# Mutating a minibinder against a hydrogenase formation chaperone

The target is a HypC/HybG/HupF family hydrogenase formation chaperone from a Candidatus Aenigmatarchaeota archaeon.

Target sequence: MLSKAKKKKHLMIAISCLRQEGEKRPIFSPDVPTKKELELIKKGLKNGNIDEELLKKLFPMSYNGVTKYGFFEYFFYVHNKLINKLERYTHDKRLVEWCLAYPAKIVSKTNSKWVVKRIDDKKITTDSEAYPGIIIENELKIGDLIILHRNKIHMILSEKEFETALKYYNKYLREKETK

Starting binder sequence: MYYTEKELRKLAKKYQKEILKDFGLTEEELENMSFEELKYVIAGYAYIHNTRRLANGEEIPDLD

Predicted starting complex, target first:
């Protein structure tokens, strides 16, 4: 059973993987949510009351992963290992890069987009934006430590949270390189 | 190291029943699938398979 805080953190990052209506045979998405389920998700993000059974239904892989490993180990290590394995099948390195979860830092802003630096990858990404409905634009600032996923900013991290995320991301990188 | 077309078709045969069920395909559709489409179907199956195994408390394996 997940705490209220853990359910919110899970939903904040997993929501970008929500299957959209009309998507045919998507590799990474679960079932299309109903309109009622979308309303419950939006309300839960605002008021913090998130139905655990809804998370289990809509995001079964990440739900079980967060339950088994915890939020940071799952998203920065286990998830990234699963996504990295897919390159061998798809021959599509950019799809993998798109779908990895990254610890990152905001370094500047251009128009309505953010420039972020992914830590230990040394790559600078432009065109990142706050995920709609999760982060209000004026809550972000240069220097913020964040989670980047699918080229969107999902969460602002404390320094301690960022260190934990980096620990697991580096573990993923070490295992990728020794492969 | 990327799987070749031959290796992906071998995996498609090995996991045929599950792939047909998961993607709503006929045996003919899978056998006649282009290399480009097959790459994503096999990747999708691997992801679904690992989701099920993780849900059951299993470790995360490779497909062969």
């Amino acid at each position: 059973m997940l705490s209220k805080a853990k359910k919110k953190k899970h939903l904040m990052i997993a929501i970008s993987c929500l299957r959209q209506e009309g998507e045919k045979r998507p590799i990474f998405s679960p079932d299309v949510p109903t309109k009622k389920e979308l309303e419950l998700i939006k309300k839960g993000l605002k008021n913090g009351n998130i139905d655990e059974e809804l998370l289990k239904k809509l995001f079964p892989m990440s739900y079980n992963g967060v339950t088994k490993y915890g939020f940071f180990e799952y998203f920065f290590y286990v998830h990234n290992k699963l996504i990295n394995k897919l390159e061998r099948y798809t021959h599509d390195k950019r799809l993998v890069e798109w779908c990895l979860a990254y610890p990152a830092k905001i370094v500047s802003k251009t128009n309505s987009k953010w420039v972020v630096k992914r830590i230990d990858d040394k790559k600078i990404t432009t065109d990142s934006e706050a995920y709609p409905g999760i982060i209000i634009e004026n809550e972000l600032k240069i220097g913020d430590l964040i989670i980047l996923h699918r080229n969107k900013i999902h969460m602002i991290l404390s320094e301690k949270e960022f260190e934990t995320a980096l620990k697991y991301y580096n573990k993923y990188l070490r295992e990728k390189e020794t492969k | 190291m990327y799987y070749t077309e031959k290796e992906l078709r071998k995996l498609a045969k090995k996991y045929q029943k599950e792939i047909l069920k998961d993607f709503g395909l006929t045996e003919e559709e899978l056998e006649n699938m282009s290399f480009e489409e097959l790459k994503y179907v096999i990747a999708g199956y691997a992801y679904i398979h690992n989701t099920r195994r993780l849900a059951n408390g299993e470790e995360i394996p490779d497909l062969d």

All structures and binding outcomes here are computed, and none is measured.

## Thr51 to His and Ala55 to Glu

In the starting binder, the first template, Thr51 rests against target Met61, and Ala55 grazes target Asn64. With both mutations, computed binding goes up. His51 hydrogen-bonds to the target's Met61 backbone and Tyr74 and touches Leu82, while Glu55 meets Asn64 and makes a backbone hydrogen bond with Lys68. The longer side chains probably reach partners the short ones could not. This mutant becomes the template.

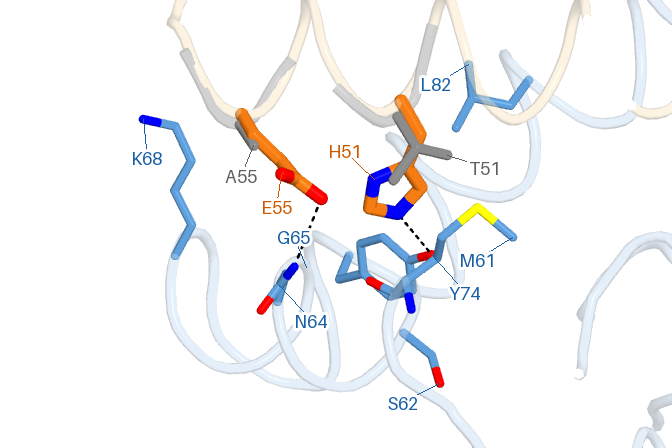
Thr51 to His and Ala55 to Glu near target Met61, Asn64 and Tyr74, with old side chains gray, new ones orange and target residues blue. Throughout, dashed lines are the polar contacts of just the one model drawn; the text follows the consensus of the predictions, so the two can differ.

## Tyr47 to Thr and Leu54 to Gln

Binder Tyr47 lies among target Ile27, Met61, Leu82, Ile83 and Leu86 and hydrogen-bonds to Tyr74; binder Leu54 touches target Leu82. Computed binding goes down sharply, and no reliable pose emerges. Smaller or more polar side chains probably leave this hydrophobic patch poorly covered.

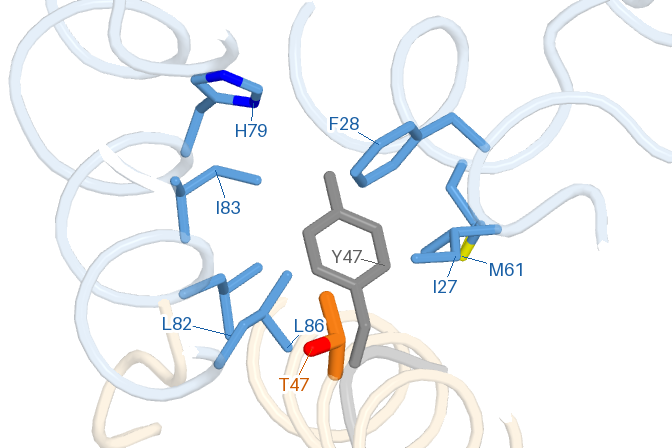
Tyr47 to Thr, overlaid on the template's pose, near target Met61, Ile83 and Leu86.

## Tyr2 to Trp and Ile60 to Trp

Both binder positions lie in loops, Tyr2 against target Glu87 and His91, and Ile60 against Lys81, Leu82 and Lys85. Computed binding holds about level, so the template stays. Trp2 retains a hydrogen bond to target Glu87, while Trp60 trades Lys85 for Tyr77 and Val78. These loops seem to accept bulk without profiting from it.

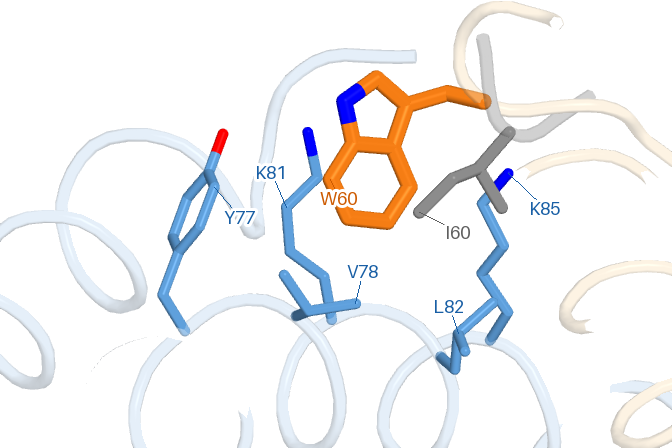
Ile60 to Trp near target Tyr77, Val78 and Leu82.

## Lys39 to Asn and Ile42 to Val

On the binder's third helix, Lys39 leans on target Thr90 and His91, and Ile42 on Tyr89. The mutant's computed binding goes far down, with no dependable pose. Both replacements are shorter and may fail to reach the target.

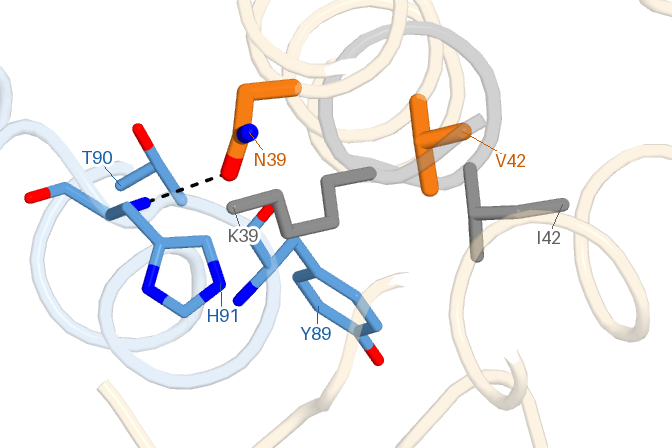
Lys39 to Asn and Ile42 to Val near target Tyr89, Thr90 and His91.

## Tyr3 to Met, Ile42 to Trp and Asp62 to Gln

Binder Tyr3 and Ile42 flank target Tyr89, and binder Asp62 forms salt bridges with target Lys85 and Arg88. Computed binding goes down steeply. Met3 and Trp42 keep the old contacts, but neutral Gln62 offers only a hydrogen bond to Lys85. The pose shifts, and binder His51 loses its bond to the target backbone. Lost charge pairing or crowding by tryptophan could be responsible.

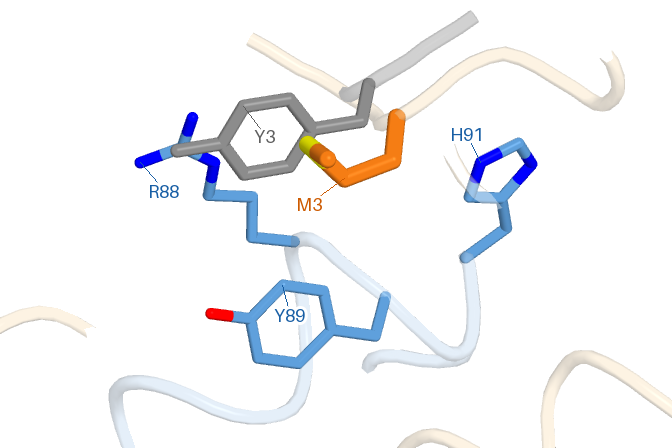
Tyr3 to Met near target Arg88, Tyr89 and His91.

## Lys39 to Val and Ile60 to Asp

The template's Lys39 touches target Thr90 and His91, and its Ile60 covers target Leu82. Here computed binding goes down heavily. Val39 misses His91, and Asp60 exchanges hydrophobic contact for salt bridges with target Lys85 and Lys179. The new charge pairs apparently cannot repay the lost packing.

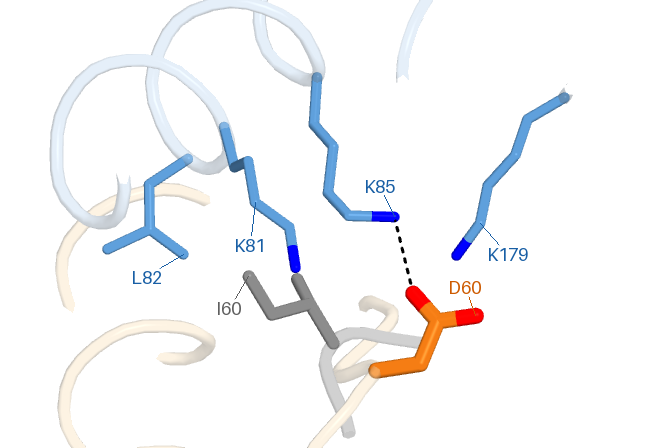
Ile60 to Asp near target Leu82, Lys85 and Lys179.

## Tyr2 to Asn and Tyr40 to Gln

Binder Tyr2 hydrogen-bonds to target Glu87; binder Tyr40 bonds to target Asp92 and touches Thr90 and Leu95. Computed binding is essentially unchanged, and the template is kept. Asn2 touches only target His91, and Gln40 only Arg25, suggesting that neither tyrosine is essential.

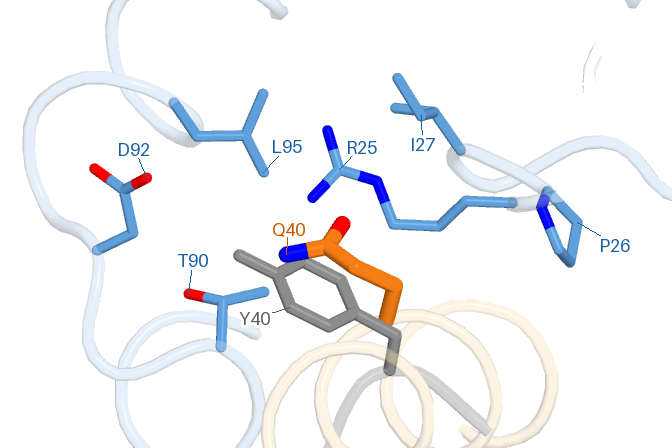
Tyr40 to Gln near target Arg25, Thr90 and Asp92.

## Tyr40 to Arg and Tyr47 to Phe

Binder Tyr40 sits by target Thr90, Asp92 and Leu95, while binder Tyr47 points into the hydrophobic patch and bonds to target Tyr74. Computed binding goes up. Arg40 only skims the target, whereas Phe47 nestles among Phe28, Met61, His79, Leu82, Ile83 and Leu86. A ring without a hydroxyl plausibly suits this pocket better, though neither mutation is tested alone. Both pass into the new template.

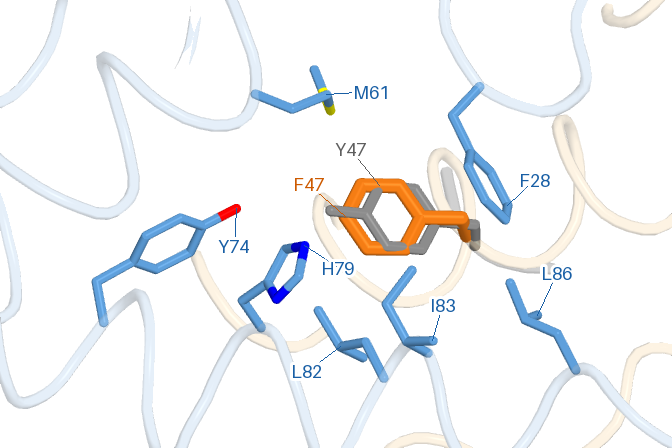
Tyr47 to Phe among target Phe28, Met61, His79 and Leu86.

## Lys39 to Leu, His51 to Leu and Ile60 to Phe

Binder Lys39 meets target Thr90 and His91, His51 bonds to Met61 and Tyr74, and Ile60 lies against Leu82. Computed binding goes down drastically, leaving the pose uncertain. Leucine cannot make histidine's side-chain hydrogen bonds, although the other mutations may also matter.

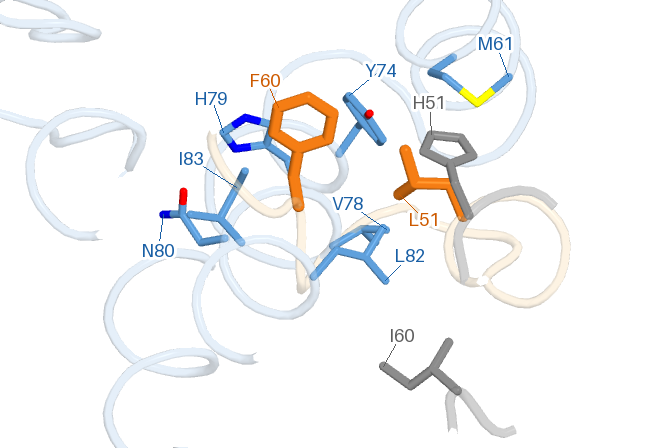
His51 to Leu and Ile60 to Phe, overlaid on the template's pose, near target Met61, Tyr74 and Leu82.

## Gly44 to Met and Ala46 to Val

Binder Gly44 brushes target Ile27 and Phe28, and binder Ala46 touches target Tyr89. Computed binding hardly moves, so neither mutation is kept. Met44 reaches Ile27 and Val46 adds Leu86, but binder Phe47, Asp62 and Leu63 lose some packing. The gains and losses may cancel.

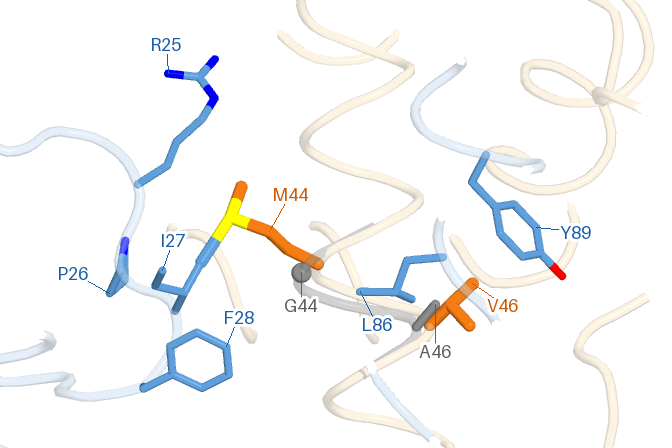
Gly44 to Met and Ala46 to Val near target Ile27, Leu86 and Tyr89.

## Leu25 to Trp, Lys39 to Tyr and Ala46 to Tyr

Binder Leu25 contacts target Arg25, Lys39 contacts Thr90 and His91, and Ala46 contacts Tyr89. Computed binding goes a long way down, and the model finds no convincing pose. The rings may be too bulky; position 46 tolerates valine but need not have room for tyrosine.

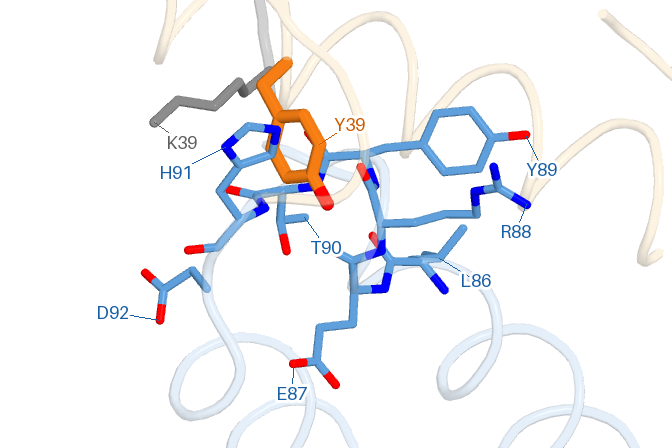
Lys39 to Tyr, overlaid on the template's pose, near target Thr90 and His91.

## Ala43 to Ile and Ile60 to Leu

Binder Ala43 makes glancing contact with target Leu86, Tyr89, Thr90 and their neighbors, while binder Ile60 spans target Lys81, Leu82 and Lys85. The result is a large fall in computed binding. Ile43 presses against Leu86 and Thr90, and Leu60 loses Lys81 but gains a backbone bond with Lys85. These contacts do not explain the drop, though crowding at position 43 is possible.

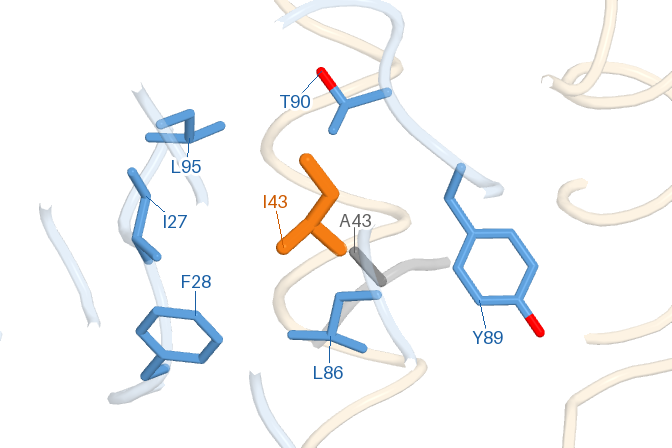
Ala43 to Ile near target Leu86, Tyr89 and Thr90.

## Glu29 to Gln and Lys39 to Tyr

Binder Glu29, on the second helix, has no lasting target contact; binder Lys39 adjoins target Thr90 and His91. Computed binding goes down severely, without a trustworthy pose. Tyr39 is the likelier cause, perhaps because a rigid ring cannot replace a flexible, charged chain.

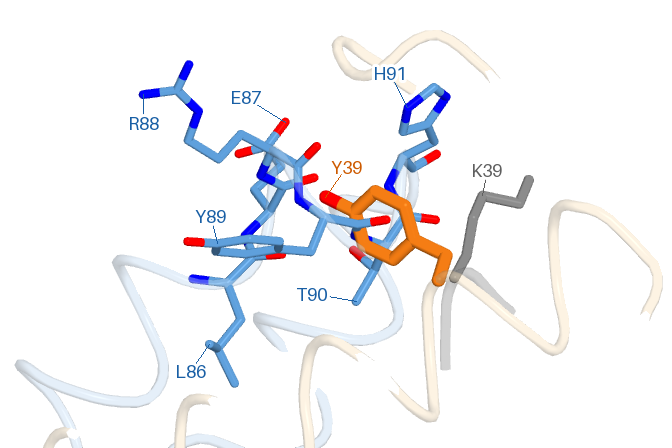
Lys39 to Tyr, overlaid on the template's pose, beside target Tyr89, Thr90 and His91.

## Tyr2 to Phe, Tyr3 to Phe and Gly44 to Val

Binder Tyr2 bonds to target Glu87, Tyr3 pairs its backbone with Arg88, and Gly44 lies near Ile27 and Phe28. Computed binding goes down. Phe2 loses the Glu87 bond, Phe3 keeps its contacts, and Val44 merely grazes Phe28. Because the Asn2 mutant loses that bond without harm, the cause is unclear; valine's branching may suit the helix poorly.

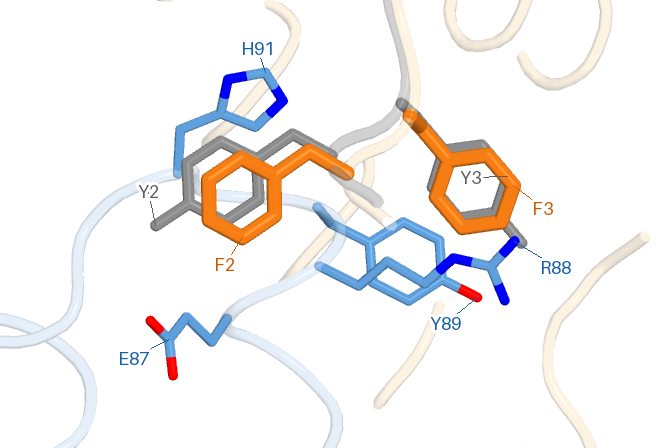
Tyr2 to Phe and Tyr3 to Phe near target Glu87, Arg88 and His91.

## His51 to Phe and Glu55 to Asp

Binder His51 hydrogen-bonds to target Met61 and Tyr74, and binder Glu55 to target Asn64. Together the mutations send computed binding down. Phe51 adds contact with Asn64 and Gly65 but forfeits histidine's bonds, while Asp55 gives up Asn64 and forms a salt bridge with Lys68. The original polar contacts seem worth more than their replacements.

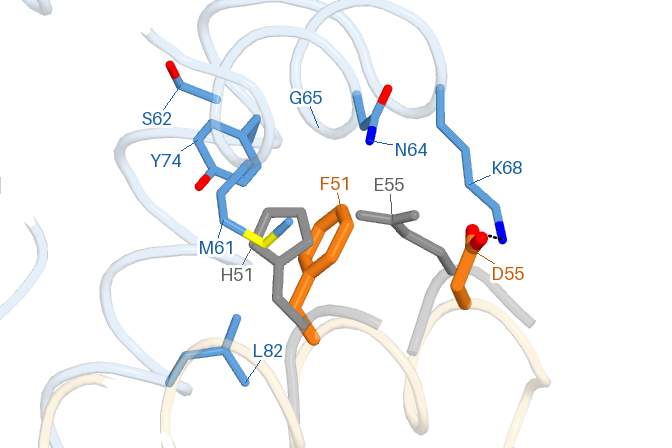
His51 to Phe and Glu55 to Asp near target Asn64, Lys68 and Tyr74.

## Lys39 to Tyr, Arg40 to Asn and Ala43 to Lys

Binder Lys39 rests on target Thr90 and His91, while Arg40 and Ala43 lightly touch the surface around target Ile27. Computed binding goes down greatly, and no pose is well supported. Besides the loss of Lys39, placing a long, charged chain at position 43 near target Leu86 may be costly.

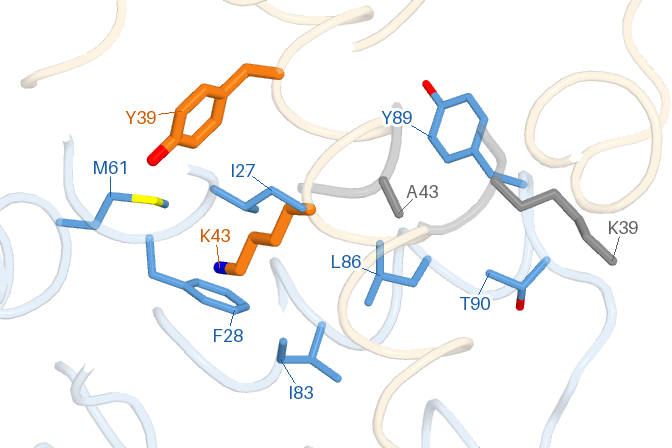
Ala43 to Lys and Lys39 to Tyr near target Leu86, Tyr89 and Thr90.

## Phe47 to Met and Ile48 to Gln

Binder Phe47 fills the hydrophobic pocket, and binder Ile48 touches target Met61. For this pair, computed binding goes down. Met47 keeps most contacts but loses target His79, and Gln48 still meets Met61. A flexible chain probably fills the pocket less well than a ring, and an amide may suit Met61 poorly.

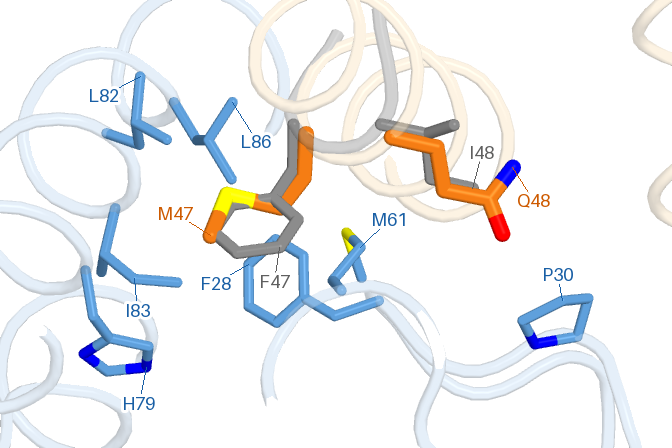
Phe47 to Met and Ile48 to Gln near target Phe28, Met61 and His79.

## Ile48 to Val, Gly57 to Asp and Pro61 to Thr

Binder Ile48 contacts target Met61, while loop residues Gly57 and Pro61 skim target Lys68 and Lys85, respectively. Computed binding goes up. Val48 keeps its contact, Thr61 remains marginal, and Asp57 forms a salt bridge with Lys68. That charge pair is a plausible, though not isolated, source of the gain. All three mutations are kept.

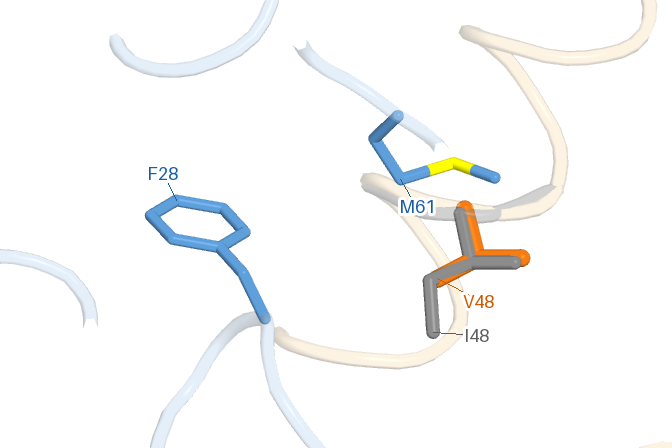
Ile48 to Val near target Phe28 and Met61.

## The resulting binder

This last mutant is the best design overall, with a confidently modelled interface and computed binding far above the start. It carries Arg40, Phe47, Val48, His51, Glu55, Asp57 and Thr61.

Final binder sequence: MYYTEKELRKLAKKYQKEILKDFGLTEEELENMSFEELKRVIAGYAFVHNHRRLENDEEITDLD

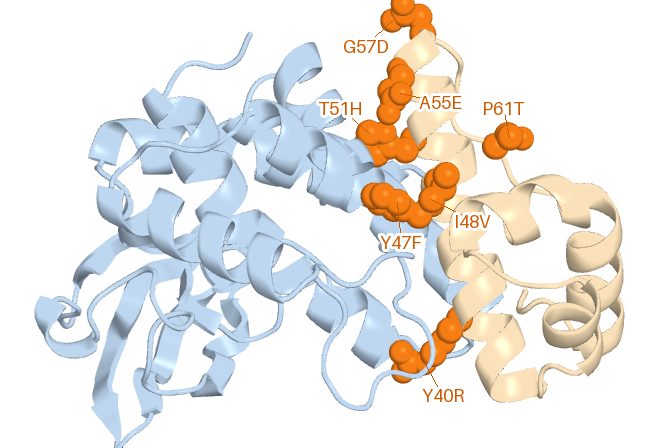
The final complex, with the target pale blue, the binder pale orange and side chains changed from the start as orange spheres.

## What this target wants from a binder

The predictions favor a helix presenting phenylalanine at binder position 47 to the target pocket around Phe28, Met61, Leu82, Ile83 and Leu86, supported by nonpolar residues at 48 and 54. They favor histidine at 51, bonding to the target's Met61 backbone and Tyr74, and acidic residues facing the target's positive charges: binder Asp57 for Lys68, and binder Asp62 for Lys85 and Arg88. Binder Glu55 adds contact with target Asn64.

Binder Tyr3 and Ile42 hold the region around target Tyr89, and Ile60 covers target Leu82. Every mutant replacing binder Lys39 shows a large fall in computed binding, though each carries other mutations too. Binder positions 2 and 40 appear more forgiving.

The predictions argue against replacing Lys39, enlarging Ala43, removing the ring at 47 or making position 51 nonpolar. Extra bulk or an added salt bridge is no assurance of better computed binding, especially when it displaces existing contacts.